Substitutions in a nanobody against the small subunit of exodeoxyribonuclease 7

The starting design is a 123-residue nanobody that lays its three CDR loops across a mostly helical face of its target, the exodeoxyribonuclease 7 small subunit from Acidobacteriota. Every structure and binding effect described here is a computer prediction, not a measurement.

Target sequence: MPTFEENLKALETVVEQLERGDLPLEDSVKLFEQGMALSAACKQDLEAAEGKLQVLMKQQNGKMEAKDLNLE

Starting nanobody: QVQLVESGGGLVQAGGSLRLSCAASESTRNFYAMGWFRQAPGPEREFVATIYLIVGITYYRNSVKGRFTISRDNAKNTVYLQMNNMKPEDTAVYYCAAFRSPIPYDPNAPAYWGQGTQVTVSS

Predicted structure:
Amino acid sequence: MPTFEENLKALETVVEQLERGDLPLEDSVKLFEQGMALSAACKQDLEAAEGKLQVLMKQQNGKMEAKDLNLE
Amino acid sequence: QVQLVESGGGLVQAGGSLRLSCAASESTRNFYAMGWFRQAPGPEREFVATIYLIVGITYYRNSVKGRFTISRDNAKNTVYLQMNNMKPEDTAVYYCAAFRSPIPYDPNAPAYWGQGTQVTVSS
């Protein structure tokens, strides 16, 4: 549901709040855990984008390789 | 035993507004987030909106962005959903949800659900 950009902005907000250091310990722990979950979601989105790029690159290599072999 | 009590549902004409409330039976500080899901006839329960309770970060389903606003009042252990410019496709049972995990949009993630409140939008 949330986009990569939404999660990244939320993560930035979490980090800024943690850097202030003005929360009770219990709230800071919850906020840190939320930050870790946001970071994991952002990482998952980047890995999915990288995988999609690798698939596209393999498709281009396959076309070029097959064409080279068939041409002559 | 955590209970979530929704109120504010009802019948509204298209273009109208409703405000839902969800009161929690314990401190909202015990949860990572609270939010709203809805279930129309046929399809599965779908995400509507959530709010992180400590920092107030909000997420919305795309079809309700700009029309719905989620807010919180931690002193009253309550979250609200202001629904403006309502459409017939918003007709559903709306459920309040509370999260004990930091993933606030997966319909399988909530630890607690309310009983639901019917919202009907007539054309």
């Amino acid at each position: 549901m949330p986009t990569f950009e939404e999660n990244l902005k939320a993560l930035e907000t979490v980090v800024e709040q943690l850097e202030r250091g003005d929360l009770p310990l219990e709230d800071s722990v919850k906020l840190f855990e939320q930050g870790m979950a946001l970071s994991a979601a952002c990482k998952q989105d980047l890995e999915a984008a990288e995988g999609k790029l690798q698939v596209l690159m393999k498709q281009q290599n396959g076309k070029m390789e097959a064409k080279d072999l068939n041409l002559e | 035993q955590v209970q979530l009590v929704e109120s504010g549902g009802g019948l509204v004409q298209a273009g109208g507004s409703l405000r839902l409330s969800c009161a929690a039976s314990e401190s909202t500080r015990n949860f990572y987030a609270m939010g709203w899901f809805r279930q129309a006839p046929g399809p599965e329960r779908e995400f509507v909106a959530t709010i992180y309770l400590i920092v107030g970060i909000t997420y919305y389903r795309n079809s309700v962005k700009g029309r719905f606003t989620i807010s919180r009042d931690n002193a009253k252990n309550t979250v609200y959903l202001q629904m403006n410019n309502m459409k017939p496709e918003d007709t559903a049972v709306y459920y309040c949800a509370a999260f004990r995990s930091p993933i606030p949009y997966d319909p399988n993630a909530p630890a607690y659900w309310g009983q639901g409140t019917q919202v009907t939008v007539s054309s």

Residues are numbered sequentially along each chain, without an antibody numbering scheme. In CDR1, R29 forms a salt bridge with the target's D27, and Y32 lies against its K30, E33 and Q34. In CDR2, Y52 meets the target's Q34 and L38, I54 its D27 and K30, V55 its Q17 and L31, and I57 its A10 and T13, while Y59 sits near its N-terminus. From CDR3, P102 rests on the target's E33, Q34 and A37, and Y105 on its P2. Framework residue K65 pairs with the target's E6.

Each design is made from the incumbent, the best design up to that point, and replaces it only if predicted to be better. All substitutions are in the nanobody.

What does Y105D do in CDR3? It is predicted to be neutral. Aspartate touches the target's P2 as tyrosine did, though the nanobody's Y59 loses a hydrogen bond to the target's N7. This contact seems not to need an aromatic ring.

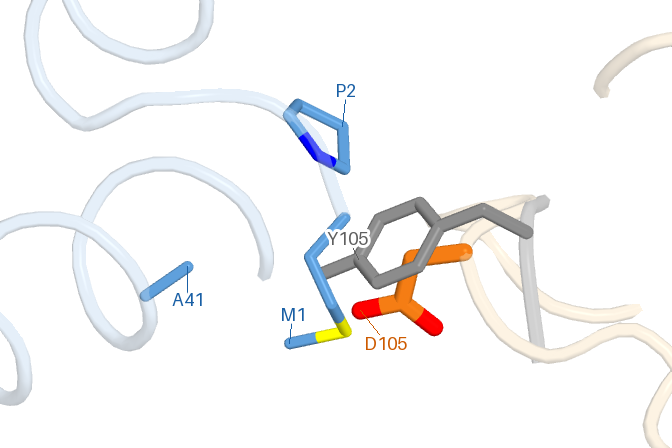
Y105D beside the target's M1, P2 and A41, with the old side chain in gray, the new one in orange and target residues in blue. The close-ups each come from a single predicted structure, whose polar contacts are dashed; the description keeps to bonds found in a majority of the models.

How does P102Y, in the same loop, fare? This substitution is predicted to be deleterious. Proline fitted against the target's E33, Q34 and A37, whereas the tyrosine design cannot be placed reliably. A large, rigid ring may be too much for this stretch of helix.

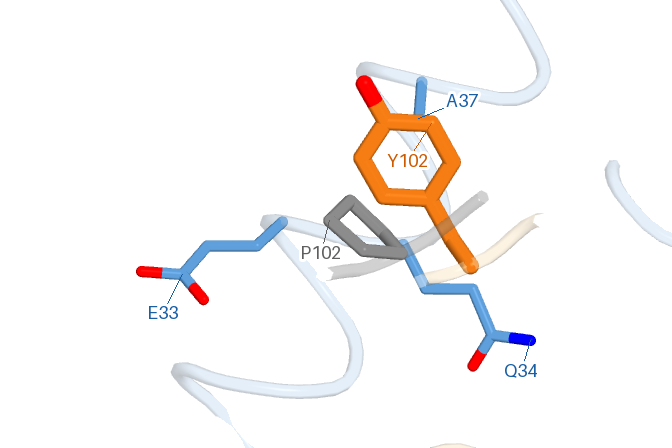
P102Y with the target's E33, Q34 and A37.

What about Y52R in CDR2? The predicted effect is deleterious. Tyrosine lay against the target's Q34 and L38, and with arginine no dependable binding mode emerges. A flexible, charged chain is probably a poor stand-in for a flat ring there.

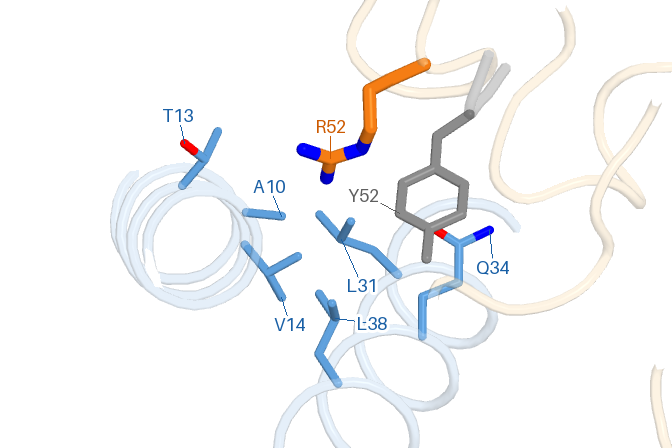
Y52R among target residues including L31, Q34 and L38.

What happens with R29S/I54T/Y59F? Together they are predicted to be neutral. S29 exchanges the salt bridge to the target's D27 for a backbone hydrogen bond with its K30, and T54 keeps only the D27 contact. F59, lacking a hydroxyl, drops the hydrogen bond to the target's N7 and lies against its P2, A10 and L38. Gains and losses may cancel, but neither lost polar contact appears indispensable.

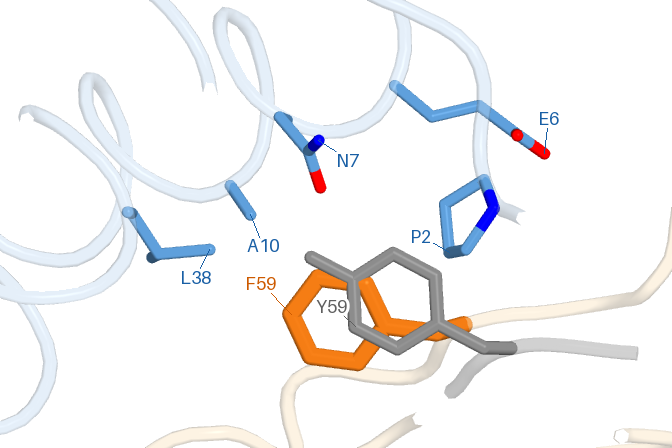
Y59F with the target's P2, E6, N7, A10 and L38.

And Y32L/Y52R? The pair is predicted to be strongly deleterious, and the complex becomes uncertain. Leucine cannot reproduce the hydrogen bond from Y32's side chain to the target's E33. That may add to the harm Y52R does alone.

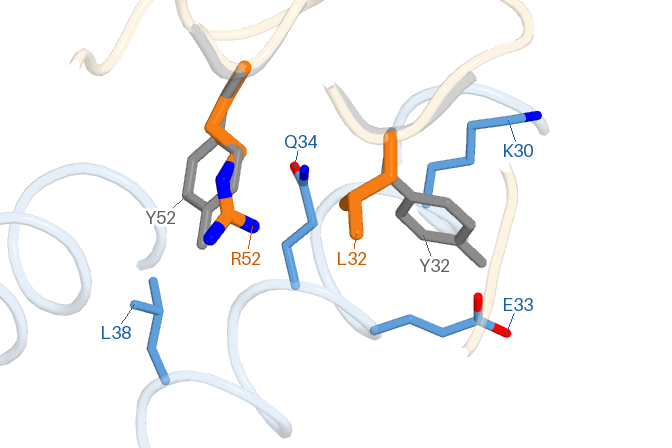
Y32L/Y52R laid onto the earlier design's pose, with the target's K30, E33, Q34 and L38.

What comes of N30S/Y32H/V55S? This set is predicted to be strongly beneficial and becomes the incumbent. Position 30 only grazes the target's K30, before and after. H32 keeps tyrosine's contact with that lysine and its hydrogen bond to the target's E33, but lets go of Q34. Where valine leaned on the target's Q17 and L31, S55 hydrogen-bonds to Q34 and makes a backbone hydrogen bond with Q17.

A small polar residue plausibly suits those glutamines, although the gain cannot be assigned to any one substitution. Elsewhere, the nanobody's R29 gains a salt bridge to the target's E26, while Y52, I54 and P102 lose touch with the target's L38, K30 and E33, respectively.

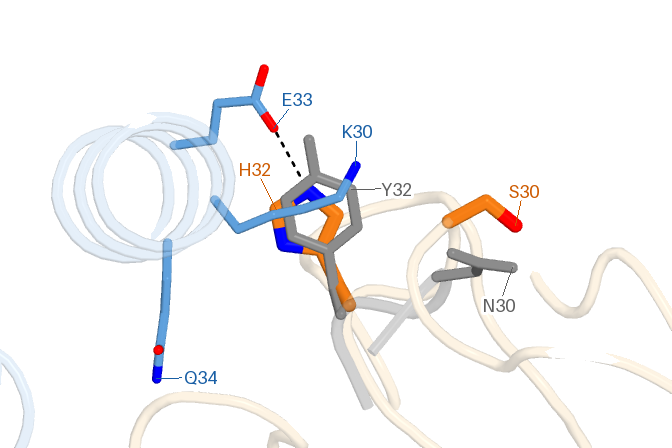
Y32H and N30S with the target's K30, E33 and Q34.

Does I103N in CDR3 matter? It is predicted to be beneficial and is carried forward. Both side chains merely brush the target's A37, so direct contacts do not explain the gain. The surroundings shift, with the nanobody's I54, Y59 and P102 now meeting the target's K30, E6 and E33, respectively, and R29 releasing its E26. Asparagine may simply be more comfortable than isoleucine at the edge of the interface.

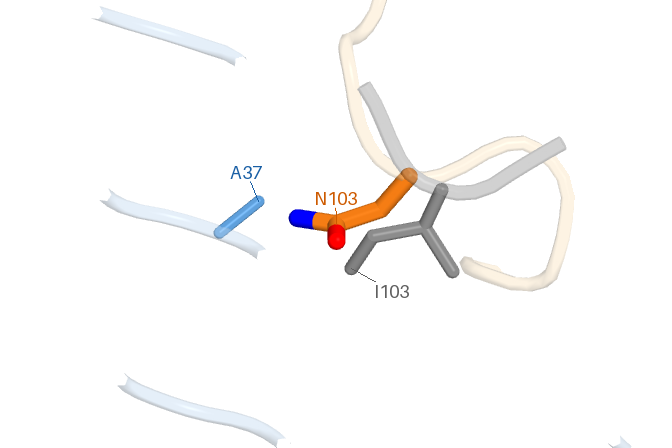
I103N next to the target's A37.

How does Y59Q compare in CDR2? The prediction is deleterious. Tyrosine lay against the target's P2 and E6 and hydrogen-bonded to its N7, while glutamine keeps only P2. Since the earlier design with phenylalanine held level, the ring may matter more than the ability to hydrogen-bond.

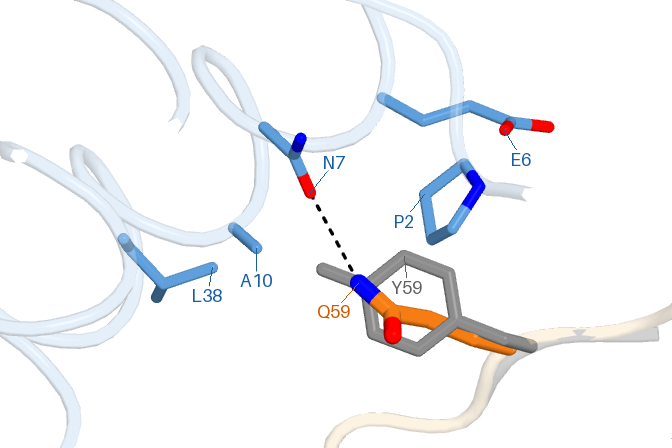
Y59Q with the target's P2, E6, N7, A10 and L38.

What is the effect of H32K/Y52R? It is predicted to be strongly deleterious, leaving no trustworthy model of the complex. Lysine might seem a good partner for the target's E33, but it also brings a positive charge close to its K30. With Y52R present, lysine's own share is unknown.

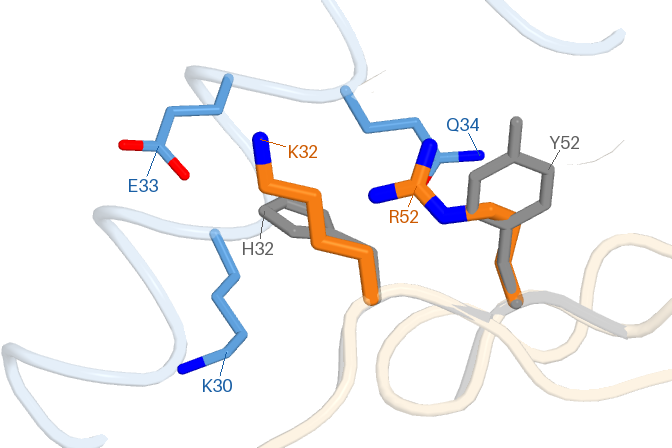
H32K/Y52R laid onto the earlier design's pose, with the target's K30, E33 and Q34.

What about A109L in CDR3? Leucine here is predicted to be neutral. Neither residue makes a consistent contact with the target, so the added hydrophobic surface presumably has nothing to bind.

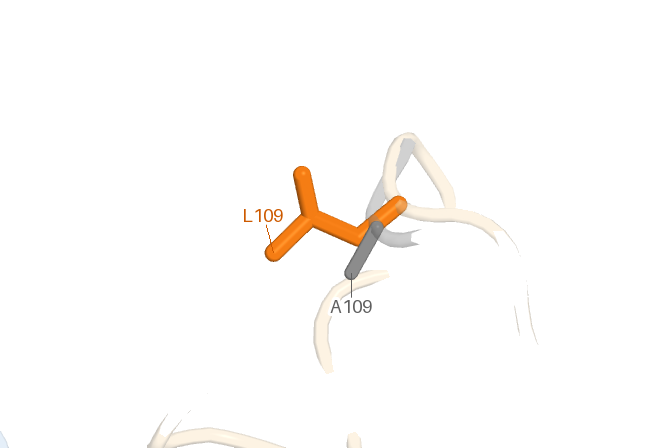
A109L, with no target residue close enough to be drawn.

How does Y52W fare? This too is predicted to be neutral, so tyrosine stays. Tryptophan takes over the contact with the target's Q34, while the nanobody's P102 slips off the target's E33. Either ring can offer a flat face to the glutamine.

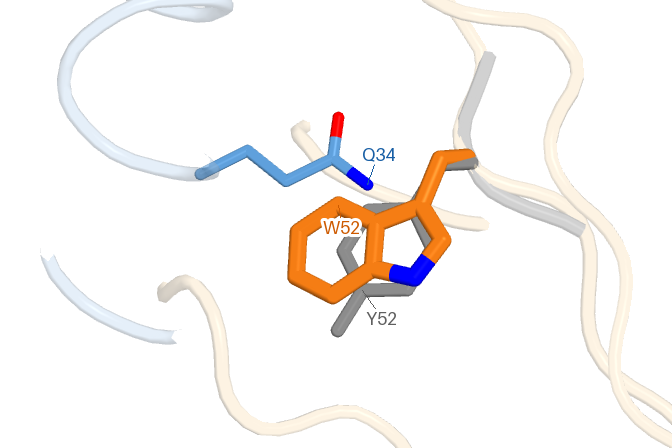
Y52W beside the target's Q34.

And Y52I at the same position? Isoleucine is predicted to be strongly deleterious. It still reaches the target's Q34, but the nanobody's H32 loses its hold on the target's K30 and E33, hydrogen bond included. A new backbone hydrogen bond between the nanobody's R29 and that lysine does not compensate. Taken with the arginine and tryptophan results, this suggests that an aromatic ring at 52 helps keep CDR1 seated.

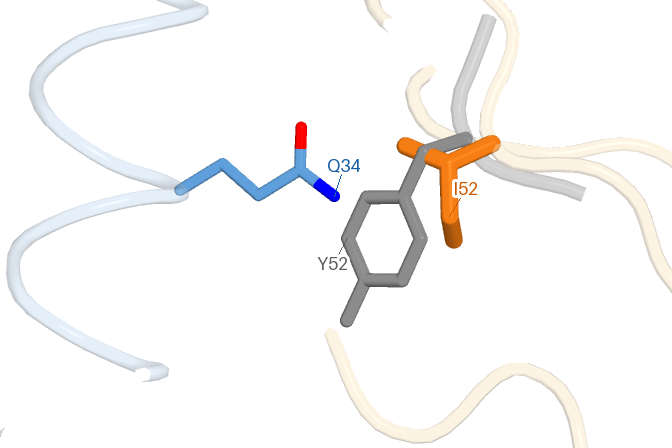
Y52I beside the target's Q34.

What does Y105P change? Its predicted effect is neutral. Tyrosine rested on the target's M1 and P2, which proline hardly reaches, and the nanobody's Y59 comes away from the target's E6. As with aspartate, the side chain at 105 seems to contribute little.

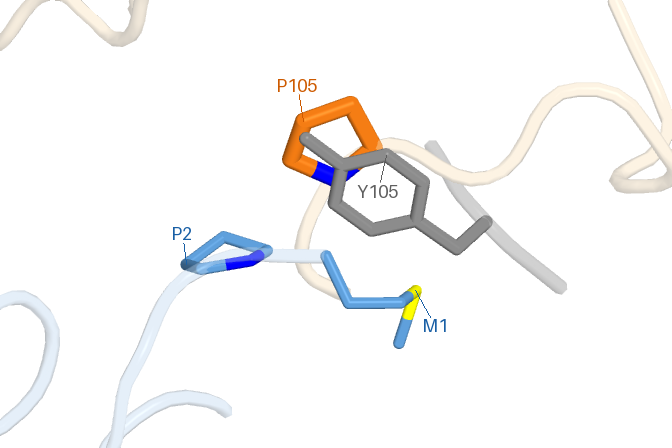
Y105P with the target's M1 and P2.

How do R29N/F31E/Y59I perform together? They are predicted to be deleterious. N29 trades the salt bridge with the target's D27 for a backbone hydrogen bond to its K30, which position 31 scarcely touches as either residue. I59 retains the target's P2 but loses its E6 and N7. That echoes Y59Q and makes the missing ring a suspect, though the other substitutions may contribute.

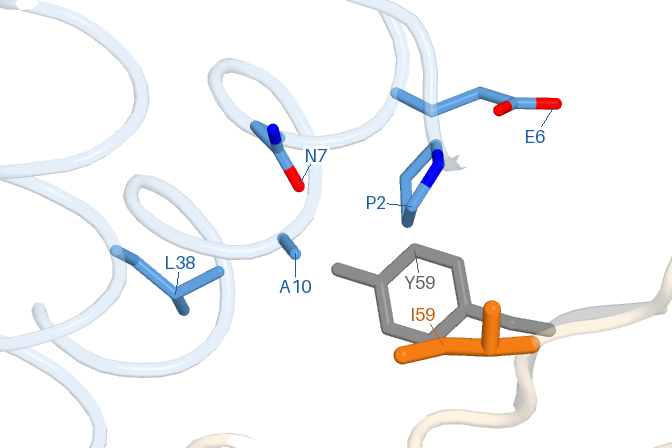
Y59I with the target's P2, E6, N7, A10 and L38.

What happens when Y52W/P102L is introduced? The combination is predicted to be beneficial and becomes the incumbent. W52 stays on the target's Q34, and L102 covers its E33 and A37 as proline did. The nanobody's Y59 gives up its hydrogen bond to the target's N7 and settles against M1, hydrogen-bonding to that residue's backbone.

Because Y52W alone was predicted to be neutral, the gain probably comes from leucine or from the pairing. Leucine may fit the alanine and the nonpolar stem of the glutamate more fully than proline, without tyrosine's bulk.

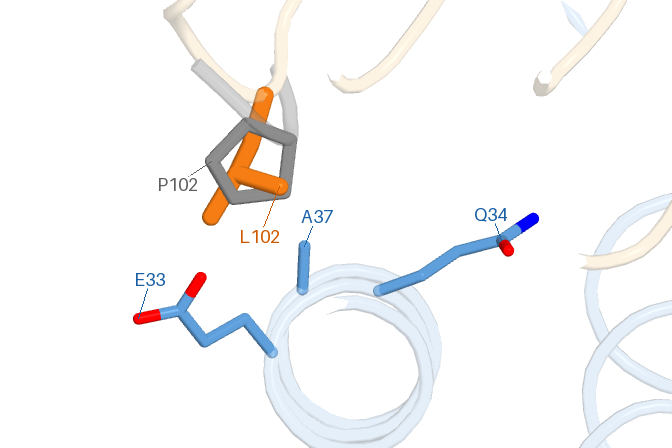
P102L with the target's E33, Q34 and A37.

What about R29S/I57F? A deleterious effect is predicted. S29 again swaps the salt bridge with the target's D27 for a backbone hydrogen bond to its K30. Isoleucine at 57 spanned the target's A10 and T13, whereas phenylalanine meets only A10. R29S was tolerated in an earlier combination, so a poorly fitting ring is a plausible but unproven cause.

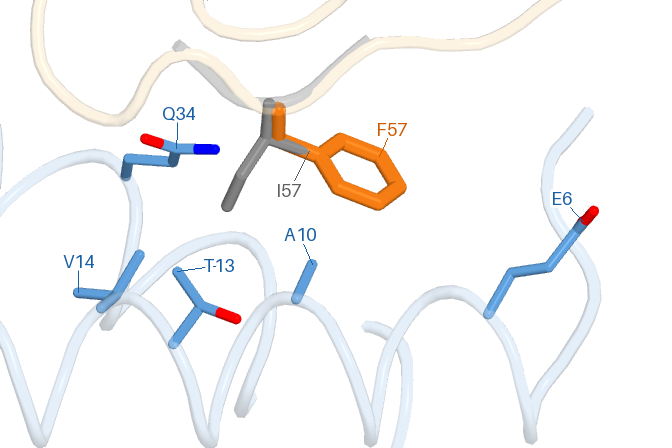
I57F among target residues including A10, T13 and V14.

Where does S55Q/Y59R lead? It is predicted to be strongly deleterious, with no credible placement on the target. Glutamine may be too long to reproduce serine's bonding to the target's Q17 and Q34, and arginine removes the ring that lay against its M1, P2 and E6. Either could be responsible.

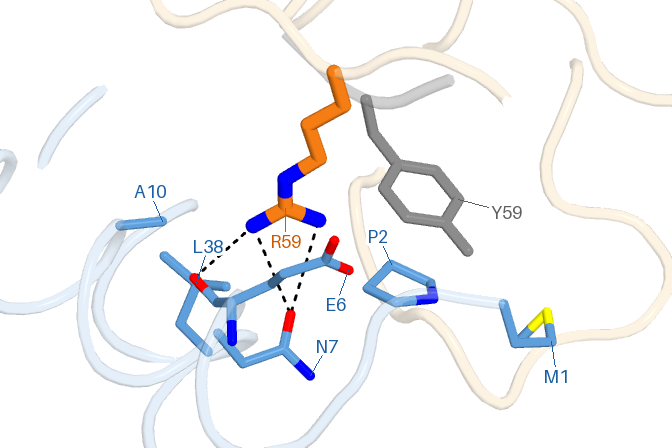
Y59R with target residues including M1, P2, E6 and N7.

How does S55V/L102M fare? The pair is predicted to be strongly deleterious, and the binding mode is again unresolved. Valine lacks a hydroxyl for the target's Q34, and methionine is longer and more flexible than the leucine on its E33 and A37. The starting design did dock with valine, so methionine or the changed context probably plays a part.

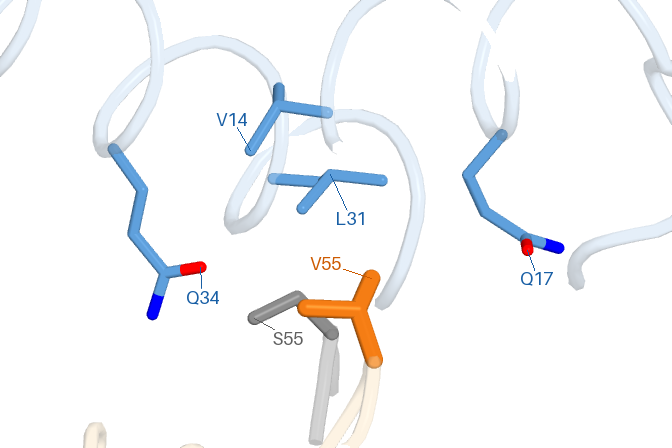
S55V with the target's V14, Q17, L31 and Q34.

What does F31S/H32Y/L102P do? These substitutions are predicted to be deleterious. Position 31 stays on the fringe of the target's K30, and Y32 matches histidine's contacts with its K30 and E33. P102 keeps the target's A37 but loses E33, which fits a preference for leucine without isolating it.

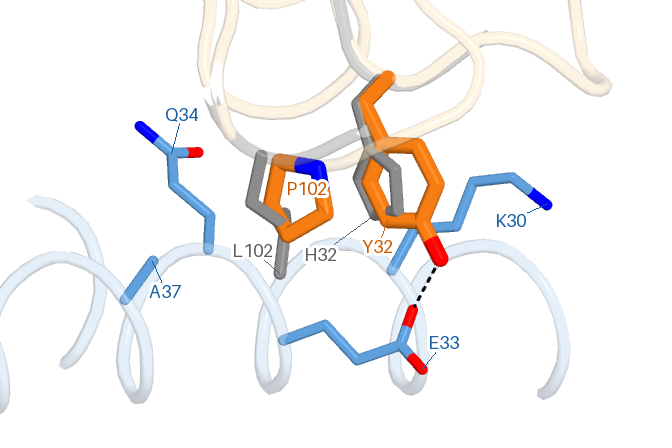
H32Y and L102P with the target's K30, E33, Q34 and A37.

The best design overall carries N30S/Y32H/Y52W/V55S/P102L/I103N. It is predicted to bind far better than the start, and its interface is modelled with confidence.

Final nanobody: QVQLVESGGGLVQAGGSLRLSCAASESTRSFHAMGWFRQAPGPEREFVATIWLISGITYYRNSVKGRFTISRDNAKNTVYLQMNNMKPEDTAVYYCAAFRSLNPYDPNAPAYWGQGTQVTVSS

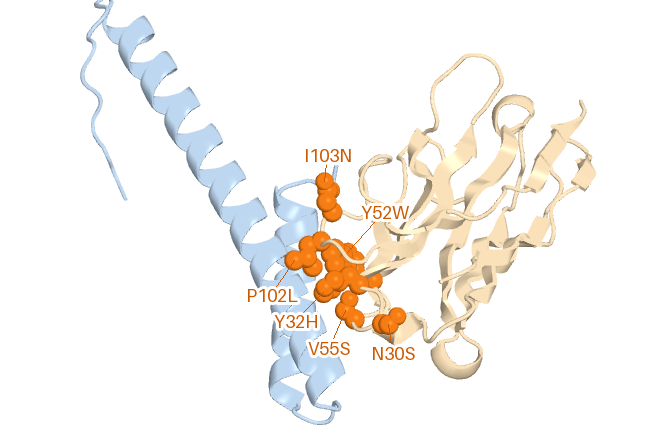
The final complex, with the target in pale blue, the nanobody in pale orange and side chains that differ from the start as orange spheres.

For this target, the predictions favor a binder built around the helix bearing K30, E33, Q34 and A37. On the nanobody, that means an aromatic residue at 52 against the target's Q34, and a ring at 32, histidine in the best design, that hydrogen-bonds to its E33. They also favor serine at 55 between the target's Q17 and Q34, and leucine at 102 over its E33 and A37, though support for H32, S55 and L102 comes from combined substitutions. A ring at 59 covers the target's N-terminal residues, and asparagine is preferred to isoleucine at 103.

The nanobody's I54 and I57 and the salt bridges from R29 and K65 complete the modelled interface, with less evidence that each is required. Positions 105 and 109 look permissive. The predictions argue against arginine or isoleucine at 52, glutamine at 59 and tyrosine at 102, and more tentatively against any loss of the ring at 32 or 59, a ring at 57, or replacing the serine at 55.